# Substitutions at the interface of a nanobody and a Roadblock/LAMTOR2 protein

The target, a Roadblock/LAMTOR2 domain-containing protein from Methanomicrobiales: MLKQILNKFLILHDVQAAIVIQENGEIIQSMKSGIMIKEELQEVIATIMLDSKKTAAQFGNASLSMVFVEFSDHFLILGPVMEEFYLVVIAKNTANIGQITYEMKKNQDAIVSLL

The starting nanobody: EVQLQESGGGLVQAGGSLRLSCAASGRTSGLLTMGWFRQAPGKEREFVAEILLRIGSTYYADSVKGRFTISRDNAKNTVYLQMNSLKPEDTAVYYCAADDAFESNDYYWGQGTQVTVSS

The predicted pose of the binder on its target:
């Protein structure tokens, strides 16, 4: 069930992975194409999300919506789906960010229902 | 690599109960989901139940809701399928399935265990 929703991201151009992960770094489900997900990525994502939430708190306790981390050849898009759970999409830097973020928002409730 | 071993299949009268077990061995630290599929003679393999190992959330096919319960024992890397109120239509080979975070999107499969429900 959750894999089927995550596969919707992999059919998007240049998307390499879609991951549901807990705040503590535990991966709940993942789908990938053309990359390997290393165990160290779990801790890095958890750190990014924690610090991003702290940053959002400095702006009047605004809710965190999305985090974008861009590298020279790819990026990560991270967004909360519910408390303690995040959706992470990894893509080449040629991917359509708008299409990815649309699909993340569109599928949020379906993902929540499966957690 | 992960190996899955089912047990608990057999012959039972309609209305009866069985409990299937599936023990995972090998590189189990990356497992995310375990569950059950079944295949009756001449039919395609169909989903029965699954559990998200990390958080315990469960899902069932409509045909088994209220009758079957999937559970886990993470310390033993084992999942169970409690099958109650069995019907002749539940007759099939039941396969354990698992996936993991790091290796492949494809399921690992067990060899299957036969469940036969007599009228």
């Amino acid at each position: 069930m959750l894999k089927q929703i995550l596969n919707k991201f992999l059919i998007l151009h240049d998307v390499q992975a879609a991951i549901v992960i807990q705040e503590n770094g535990e991966i709940i489900q993942s789908m990938k194409s053309g990359i390997m997900i290393k165990e160290e990525l779990q801790e890095v994502i958890a750190t990014i999300m924690l610090d991003s939430k702290k940053t959002a708190a400095q702006f009047g306790n605004a809710s965190l919506s999305m985090v974008f981390v861009e590298f020279s050849d790819h990026f990560l898009i991270l967004g909360p789906v519910m408390e303690e759970f995040y959706l992470v999409v990894i893509a080449k830097n040629t991917a359509n960010i708008g299409q990815i973020t649309y699909e993340m928002k569109k599928n949020q409730d379906a993902i929540v229902s499966l957690l | 690599e992960v190996q899955l071993q089912e047990s608990g299949g057999g012959l039972v009268q309609a209305g009866g109960s069985l409990r299937l077990s599936c023990a995972a061995s090998g590189r189990t630290s990356g497992l995310l989901t375990m569950g059950w599929f079944r295949q009756a003679p001449g039919k395609e393999r169909e989903f029965v139940a699954e559990i998200l190992l990390r958080i315990g959330s469960t899902y069932y096919a409509d045909s088994v809701k209220g009758r079957f319960t999937i559970s886990r024992d993470n310390a033993k890397n084992t999942v169970y399928l409690q099958m109650n109120s069995l019907k002749p239509e539940d007759t099939a080979v039941y396969y354990c399935a698992a996936d993991d975070a790091f290796e492949s999107n494809d399921y690992y499969w067990g060899q299957g265990t036969q469940v036969t429900v007599s009228s």

The site centres on target residues Glu26 to Lys32, much of it strand. In the starting model, binder Leu32 and Thr33 in CDR1 meet target Gln29. In CDR2, binder Arg54 pairs with target Glu26, while binder Ile55 and Tyr59 cover a hydrophobic patch of target Ile28, Phe85, Leu114 and Leu115. CDR3 follows the strand and also reaches target Lys3, Ile37 and Glu39.

Structures and effects on binding are all computed, so they are plausible estimates rather than measurements. Each candidate is made from, and compared with, the best design so far, called the reference. Numbering is sequential along each chain rather than by an antibody scheme, and residues belong to the binder unless marked as the target's.

## p.Glu50Trp + p.Ile55Phe + p.Ala101Ile

With Trp50, Phe55 and Ile101, the candidate ranks far worse than the starting design, which remains the reference. Originally, Glu50 grazes target Met1, Ile55 sits on the hydrophobic patch, and Ala101 rests on target Ile27. Every replacement is larger, so crowding is plausible, but the model finds no reliable pose in which to check.

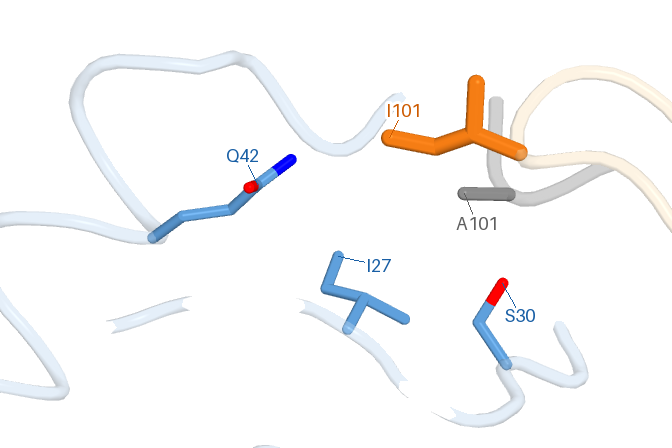
p.Ala101Ile beside target Ile27, Ser30 and Gln42, with the old side chain gray, the new one orange and target residues blue. Dashes in these pictures mark polar contacts in a single prediction; the text follows the consensus of the predictions, so the two can differ.

## p.Leu52Pro

Proline at position 52 makes predicted affinity fall sharply. Leu52 only brushes target Leu2, Ile28 and Leu114, yet the candidate cannot be docked with confidence. Proline restricts the backbone and lacks an amide hydrogen, so it may distort CDR2.

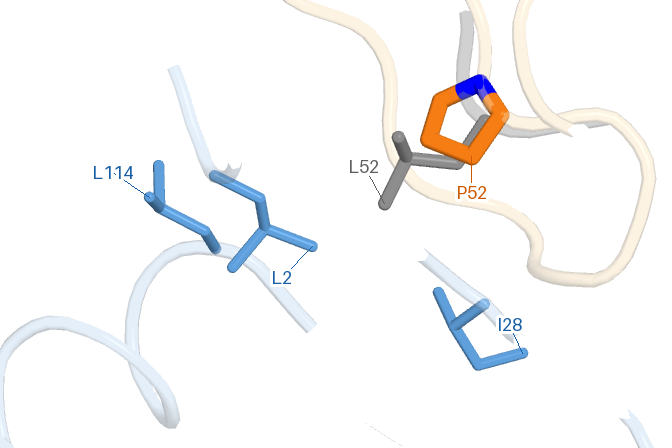
p.Leu52Pro near target Leu2, Ile28 and Leu114.

## p.Asp99Trp + p.Phe102Ala

Placing Trp99 and Ala102 in CDR3 gives a candidate that greatly underperforms in silico. In the reference, Asp99 forms a salt bridge with target Lys3 and a hydrogen bond to target Gln29, while Phe102 lies against target Ile37 and Glu39. No dependable pose emerges, and losing either the charge or the ring could be responsible.

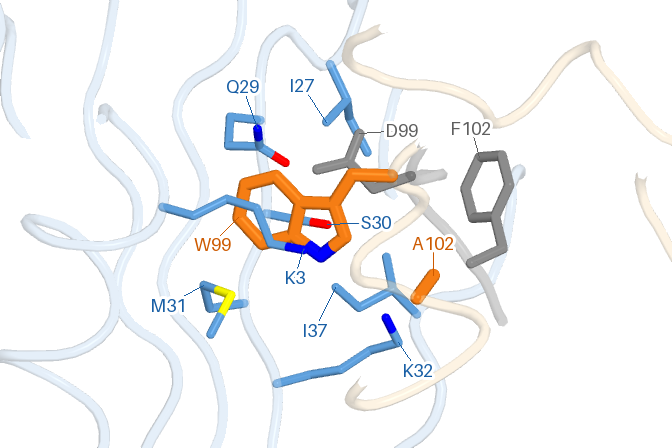
p.Asp99Trp + p.Phe102Ala laid onto the reference pose, near target Lys3, Gln29 and Ile37.

## p.Asp99His + p.Phe102Asn + p.Glu103Asn

The combination of His99, Asn102 and Asn103 is predicted to bind much worse. Its placement is uncertain, but the substitutions remove the aromatic ring, the acid paired with target Lys3, and another acid lightly touching target Lys32. Polarity alone appears insufficient for this stretch of CDR3.

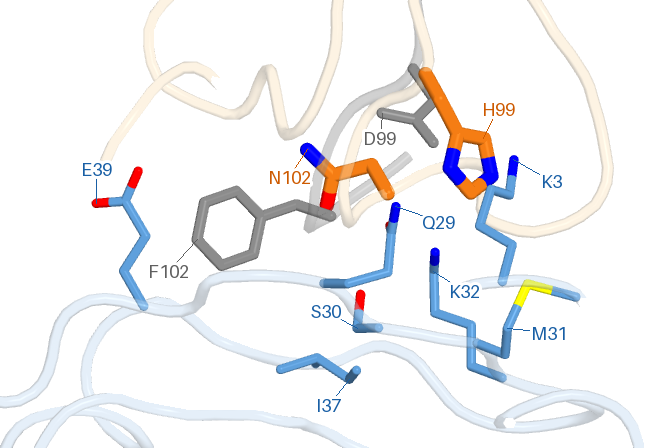
p.Asp99His + p.Phe102Asn laid onto the reference pose, near target Lys3, Ile37 and Glu39.

## p.Asp99Gln + p.Phe102Tyr

With Gln99 and Tyr102, the modelled interface deteriorates severely, leaving no trustworthy pose. Glutamine can hydrogen-bond but cannot replace the salt bridge to target Lys3, and tyrosine adds a hydroxyl that may fit poorly near target Ile37. Positions 99 and 102 again change together, so their effects cannot be separated.

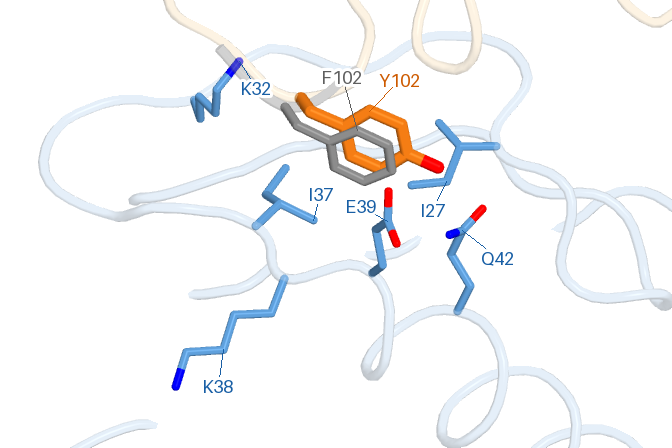
p.Phe102Tyr laid onto the reference pose, near target Ile37, Glu39 and Gln42.

## p.Leu32Phe + p.Ser57Arg + p.Glu103Asp

The candidate carrying Phe32, Arg57 and Asp103 ranks far worse. Leu32 lies across target Ile27, Ile28 and Gln29, whereas Ser57 and Glu103 make only marginal contact. A rigid ring at 32 might hold CDR1 away from the strand, although the complex is too uncertain to confirm this.

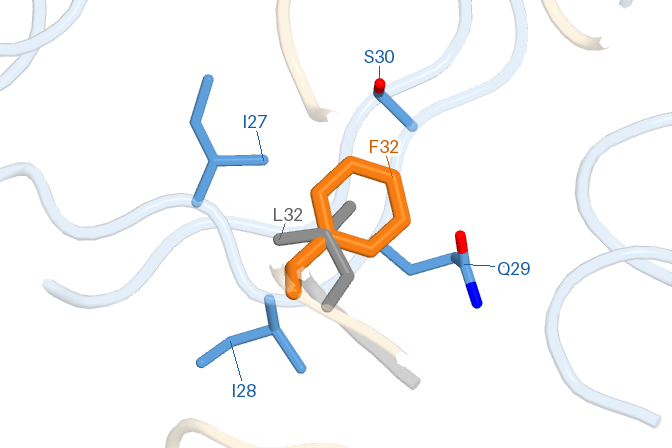
p.Leu32Phe beside target Ile27, Ile28 and Gln29.

## p.Leu52Tyr + p.Ala101Val

Predicted affinity falls steeply with Tyr52 and Val101, and no convincing pose remains. Ala101 touches target Ile27 and hydrogen-bonds through its backbone to target Ser30. Valine branches next to the backbone and could hinder that approach, but the larger ring at 52 is an equally possible cause.

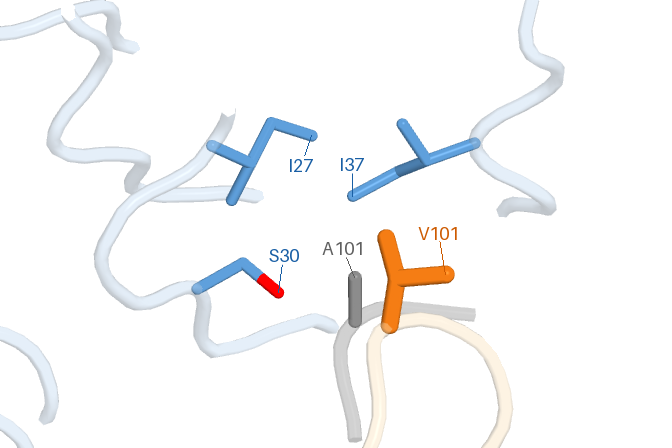
p.Ala101Val near target Ile27, Ser30 and Ile37.

## p.Asp100Ser + p.Ala101Lys

With Ser100 and Lys101, the candidate ranks better and becomes the reference. Lys101 exchanges alanine's contacts for a salt bridge with target Glu39, a hydrogen bond to target Gln42 and a backbone hydrogen bond to target Lys32. Position 100 stays peripheral. Elsewhere, the Glu103 backbone gains a bond to target Lys32, while packing on target Ile28 by Leu32 and on target Ile37 by Phe102 is lost.

Both substitutions make the loop less negative, which may suit the nearby target glutamates. Lysine is also unbranched and flexible, unlike the isoleucine and valine tried here, though neither substitution is tested alone.

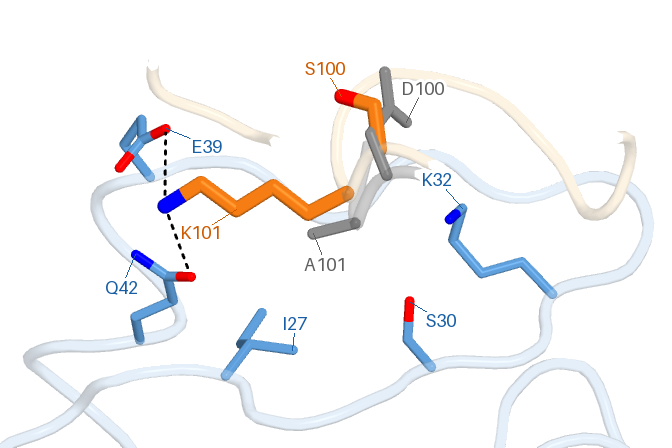
p.Asp100Ser + p.Ala101Lys near target Lys32, Glu39 and Gln42.

## p.Ser104Thr + p.Tyr107Arg

Adding Thr104 and Arg107 makes the candidate underperform in silico. Thr104, like serine, scarcely reaches target Lys32. Arg107, however, puts a positive charge near target Lys3, which tyrosine only skimmed, and both Thr33 and Asp99 lose their hydrogen bonds to target Gln29. Repulsion is a likely contributor.

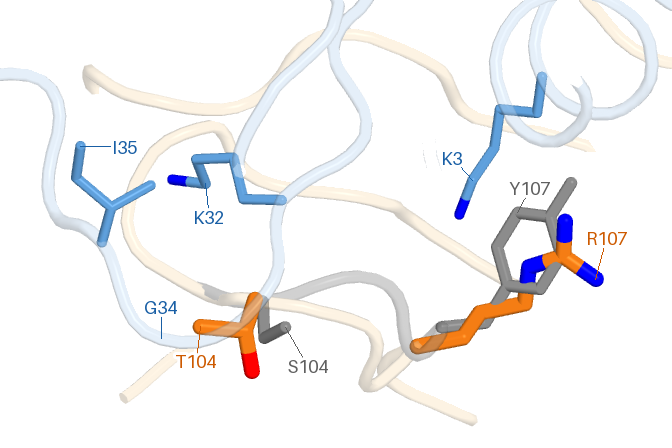
p.Ser104Thr + p.Tyr107Arg near target Lys3, Lys32 and Gly34.

## p.Leu32Ser + p.Thr33Gln + p.Glu50Ile

A nanobody with Ser32, Gln33 and Ile50 is predicted to bind far worse. In the reference, Leu32 and Thr33 both engage target Gln29, and Glu50 lies near target Met1. Disturbing either region could matter, but without a credible pose the cause stays open.

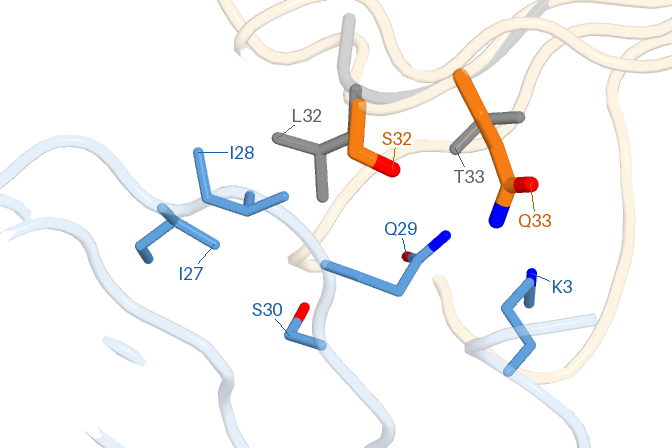
p.Leu32Ser + p.Thr33Gln laid onto the reference pose, near target Ile27 and Gln29.

## p.Asn105Gln

Lengthening Asn105 to glutamine ranks worse. The residue still rests on target Met31 and bonds to the backbone of target Lys32, but its own backbone loses the hydrogen bond to target Lys3. The extra methylene may displace the loop.

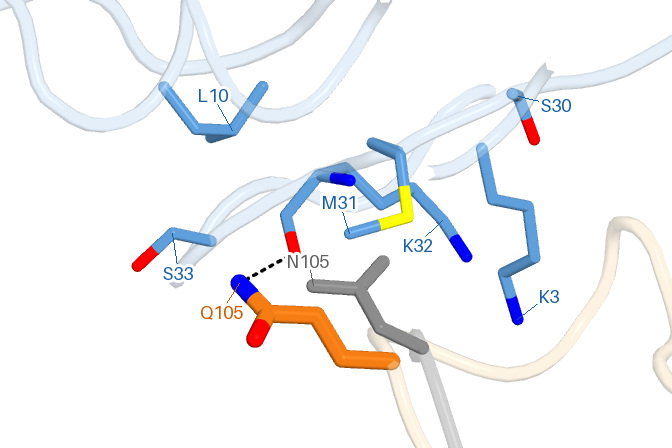
p.Asn105Gln beside target Lys3, Met31 and Lys32.

## p.Arg54Gln + p.Ser57Arg + p.Asn105Ser

Gln54, Arg57 and Ser105 together leave predicted affinity essentially unchanged, so the reference stands. Gln54 stays against target Ile28 but gives up the salt bridge to target Glu26. Arg57 keeps serine's bond to the backbone of target Leu115, adds another to that of target Ser113, and leans on target Leu114. Ser105 preserves asparagine's contacts, while Thr33 and Asp99 lose their bonds to target Gln29. Gains and losses may cancel.

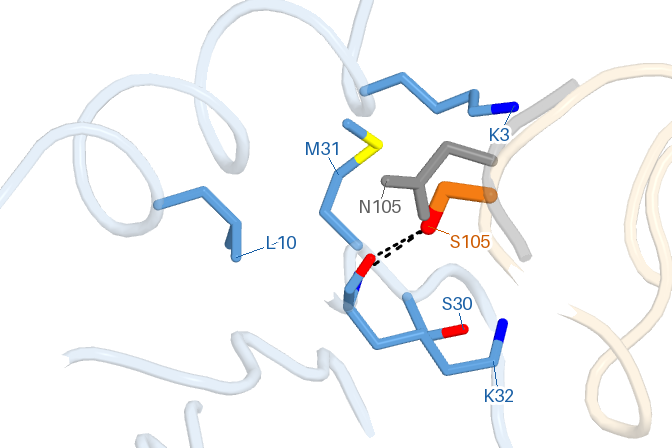
p.Asn105Ser beside target Lys3, Met31 and Lys32.

## p.Ser57Tyr + p.Tyr59Trp + p.Phe102Trp

The modelled interface deteriorates greatly with Tyr57, Trp59 and Trp102. In the reference, Ser57 and Tyr59 hydrogen-bond to the target backbone at Leu115 and Leu114, respectively, and Phe102 meets target Glu39. Larger rings may not fit these positions, though no reliable pose shows where the trouble lies.

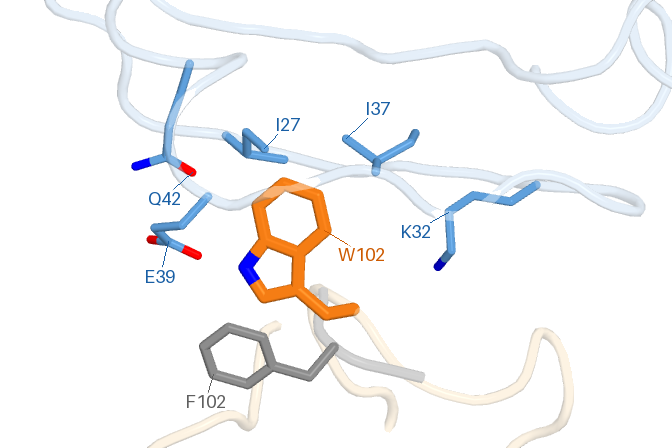
p.Phe102Trp near target Ile27, Ile37 and Glu39.

## p.Asn105Val

Valine at 105 underperforms the reference in silico. It loses asparagine's hydrogen bonds and its packing on target Met31, retaining only a glancing contact with target Lys3. Lys101 also releases target Gln42. A branched, nonpolar side chain seems poorly suited to a position facing the target's backbone.

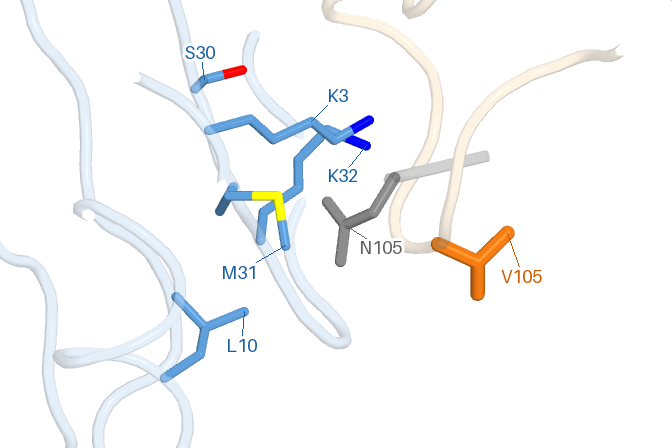
p.Asn105Val beside target Lys3, Met31 and Lys32.

## p.Leu32Ala

Shortening Leu32 to alanine makes predicted affinity rise markedly, and this candidate becomes the reference. Ala32 keeps contact with target Gln29 but no longer reaches target Ile27. Around it the interface rearranges: Lys101 takes over from Arg54 as the salt-bridge partner of target Glu26, Arg54 bonds to target Gln22, and the Ser100 backbone bonds to target Lys32. Hydrogen bonds from Thr33 to target Gln29 and from Lys101 to target Gln42 disappear.

This gain belongs to a single substitution, which perhaps lets the loops settle better against the strand. Small size is no guarantee, since serine here ranks far worse when accompanied by Gln33 and Ile50.

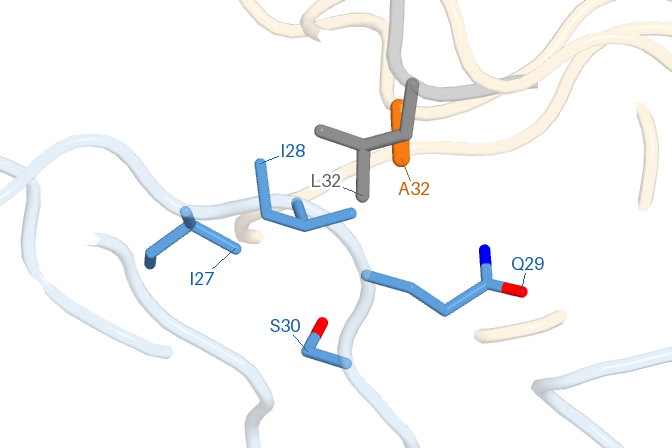
p.Leu32Ala beside target Ile27, Ile28 and Gln29.

## p.Asn105Ser

Ser105, introduced alone into the new reference, is predicted to bind worse. It retains contact with target Met31 and the backbone of target Lys32, and gains a backbone bond to target Lys3. However, Asn105 now makes additional packing and hydrogen-bonding contact with target Lys32, which serine seems too short to match. Tyr107 also loses a bond to target Lys3.

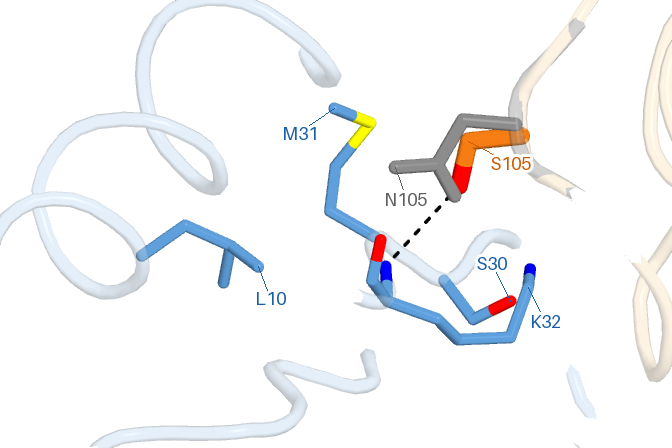
p.Asn105Ser near target Leu10, Met31 and Lys32.

## p.Glu50Thr + p.Leu52Val + p.Arg54Asn

With Thr50, Val52 and Asn54, the candidate ranks far worse and cannot be placed reliably. In the reference, Glu50 contacts target Met1, Leu52 contacts target Ile28, and Arg54 spans target Gln22, Glu26 and Ile28. Shortening all three may leave CDR2 unable to reach its partners.

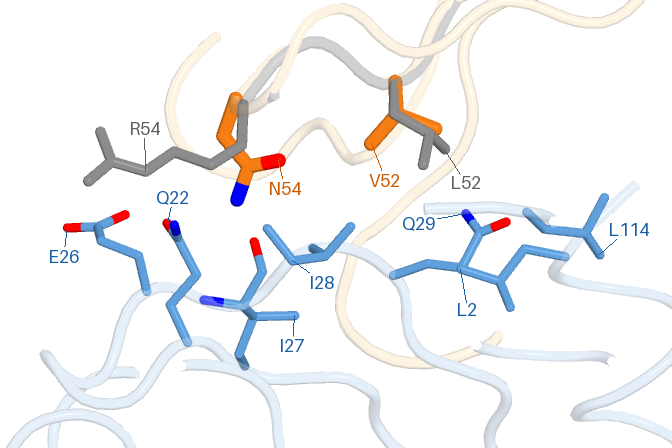
p.Leu52Val + p.Arg54Asn laid onto the reference pose, near target Gln22, Glu26 and Ile28.

## p.Thr33Glu + p.Arg54Gln + p.Ser57Arg

The modelled interface improves with Glu33, Gln54 and Arg57, and all three are kept. Glu33 hydrogen-bonds to and lies against target Gln29, which Thr33 only grazes in the reference. Gln54 preserves arginine's contacts. Arg57 extends serine's backbone bonding from target Leu115 to target Ser113 and covers target Leu114 and Leu115. Elsewhere, Lys101 bonds to the backbone of target Ile27, and the Asn105 backbone engages target Lys3 as Tyr107 lets go.

Losing Arg54 may cost little now that Lys101 pairs with target Glu26. Because the reference differs from that of the earlier candidate with Gln54 and Arg57, Glu33 cannot take sole credit.

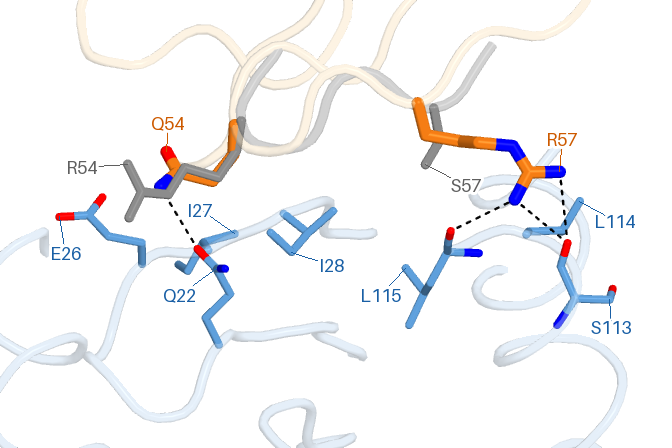
p.Arg54Gln + p.Ser57Arg near target Gln22, Glu26, Ser113 and Leu115.

## The resulting design

The best design carries p.Leu32Ala + p.Thr33Glu + p.Arg54Gln + p.Ser57Arg + p.Asp100Ser + p.Ala101Lys. It ranks far better than the start, and its interface is predicted with confidence.

Its sequence: EVQLQESGGGLVQAGGSLRLSCAASGRTSGLAEMGWFRQAPGKEREFVAEILLQIGRTYYADSVKGRFTISRDNAKNTVYLQMNSLKPEDTAVYYCAADSKFESNDYYWGQGTQVTVSS

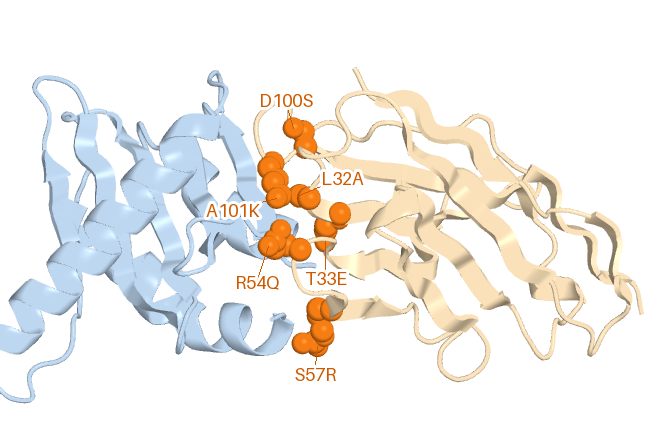
The final complex, with the target pale blue, the binder pale orange and substituted side chains as orange spheres.

## What this target wants from a binder

In CDR1, the predictions favor a small alanine at 32, the only individually isolated gain, beside a hydrogen-bonding glutamate at 33 facing target Gln29. In CDR2, they favor Leu52, Ile55 and Tyr59 on the hydrophobic patch, with long polar side chains at 54 and 57 reaching target Gln22 and the target's C-terminal backbone.

In CDR3, the favored pattern is an acid at 99 for target Lys3, serine at 100 with a flexible lysine at 101 for target Glu26, phenylalanine at 102 against target Ile27 and Ile37, and asparagine at 105 for target Met31 and Lys32.

The predictions argue directly against proline at 52 and against glutamine, valine or serine at 105. Combined substitutions suggest, less firmly, avoiding positive charge beside target Lys3, branching near the backbone at 101, larger aromatic rings in the interface, and the joint replacement of Asp99 and Phe102.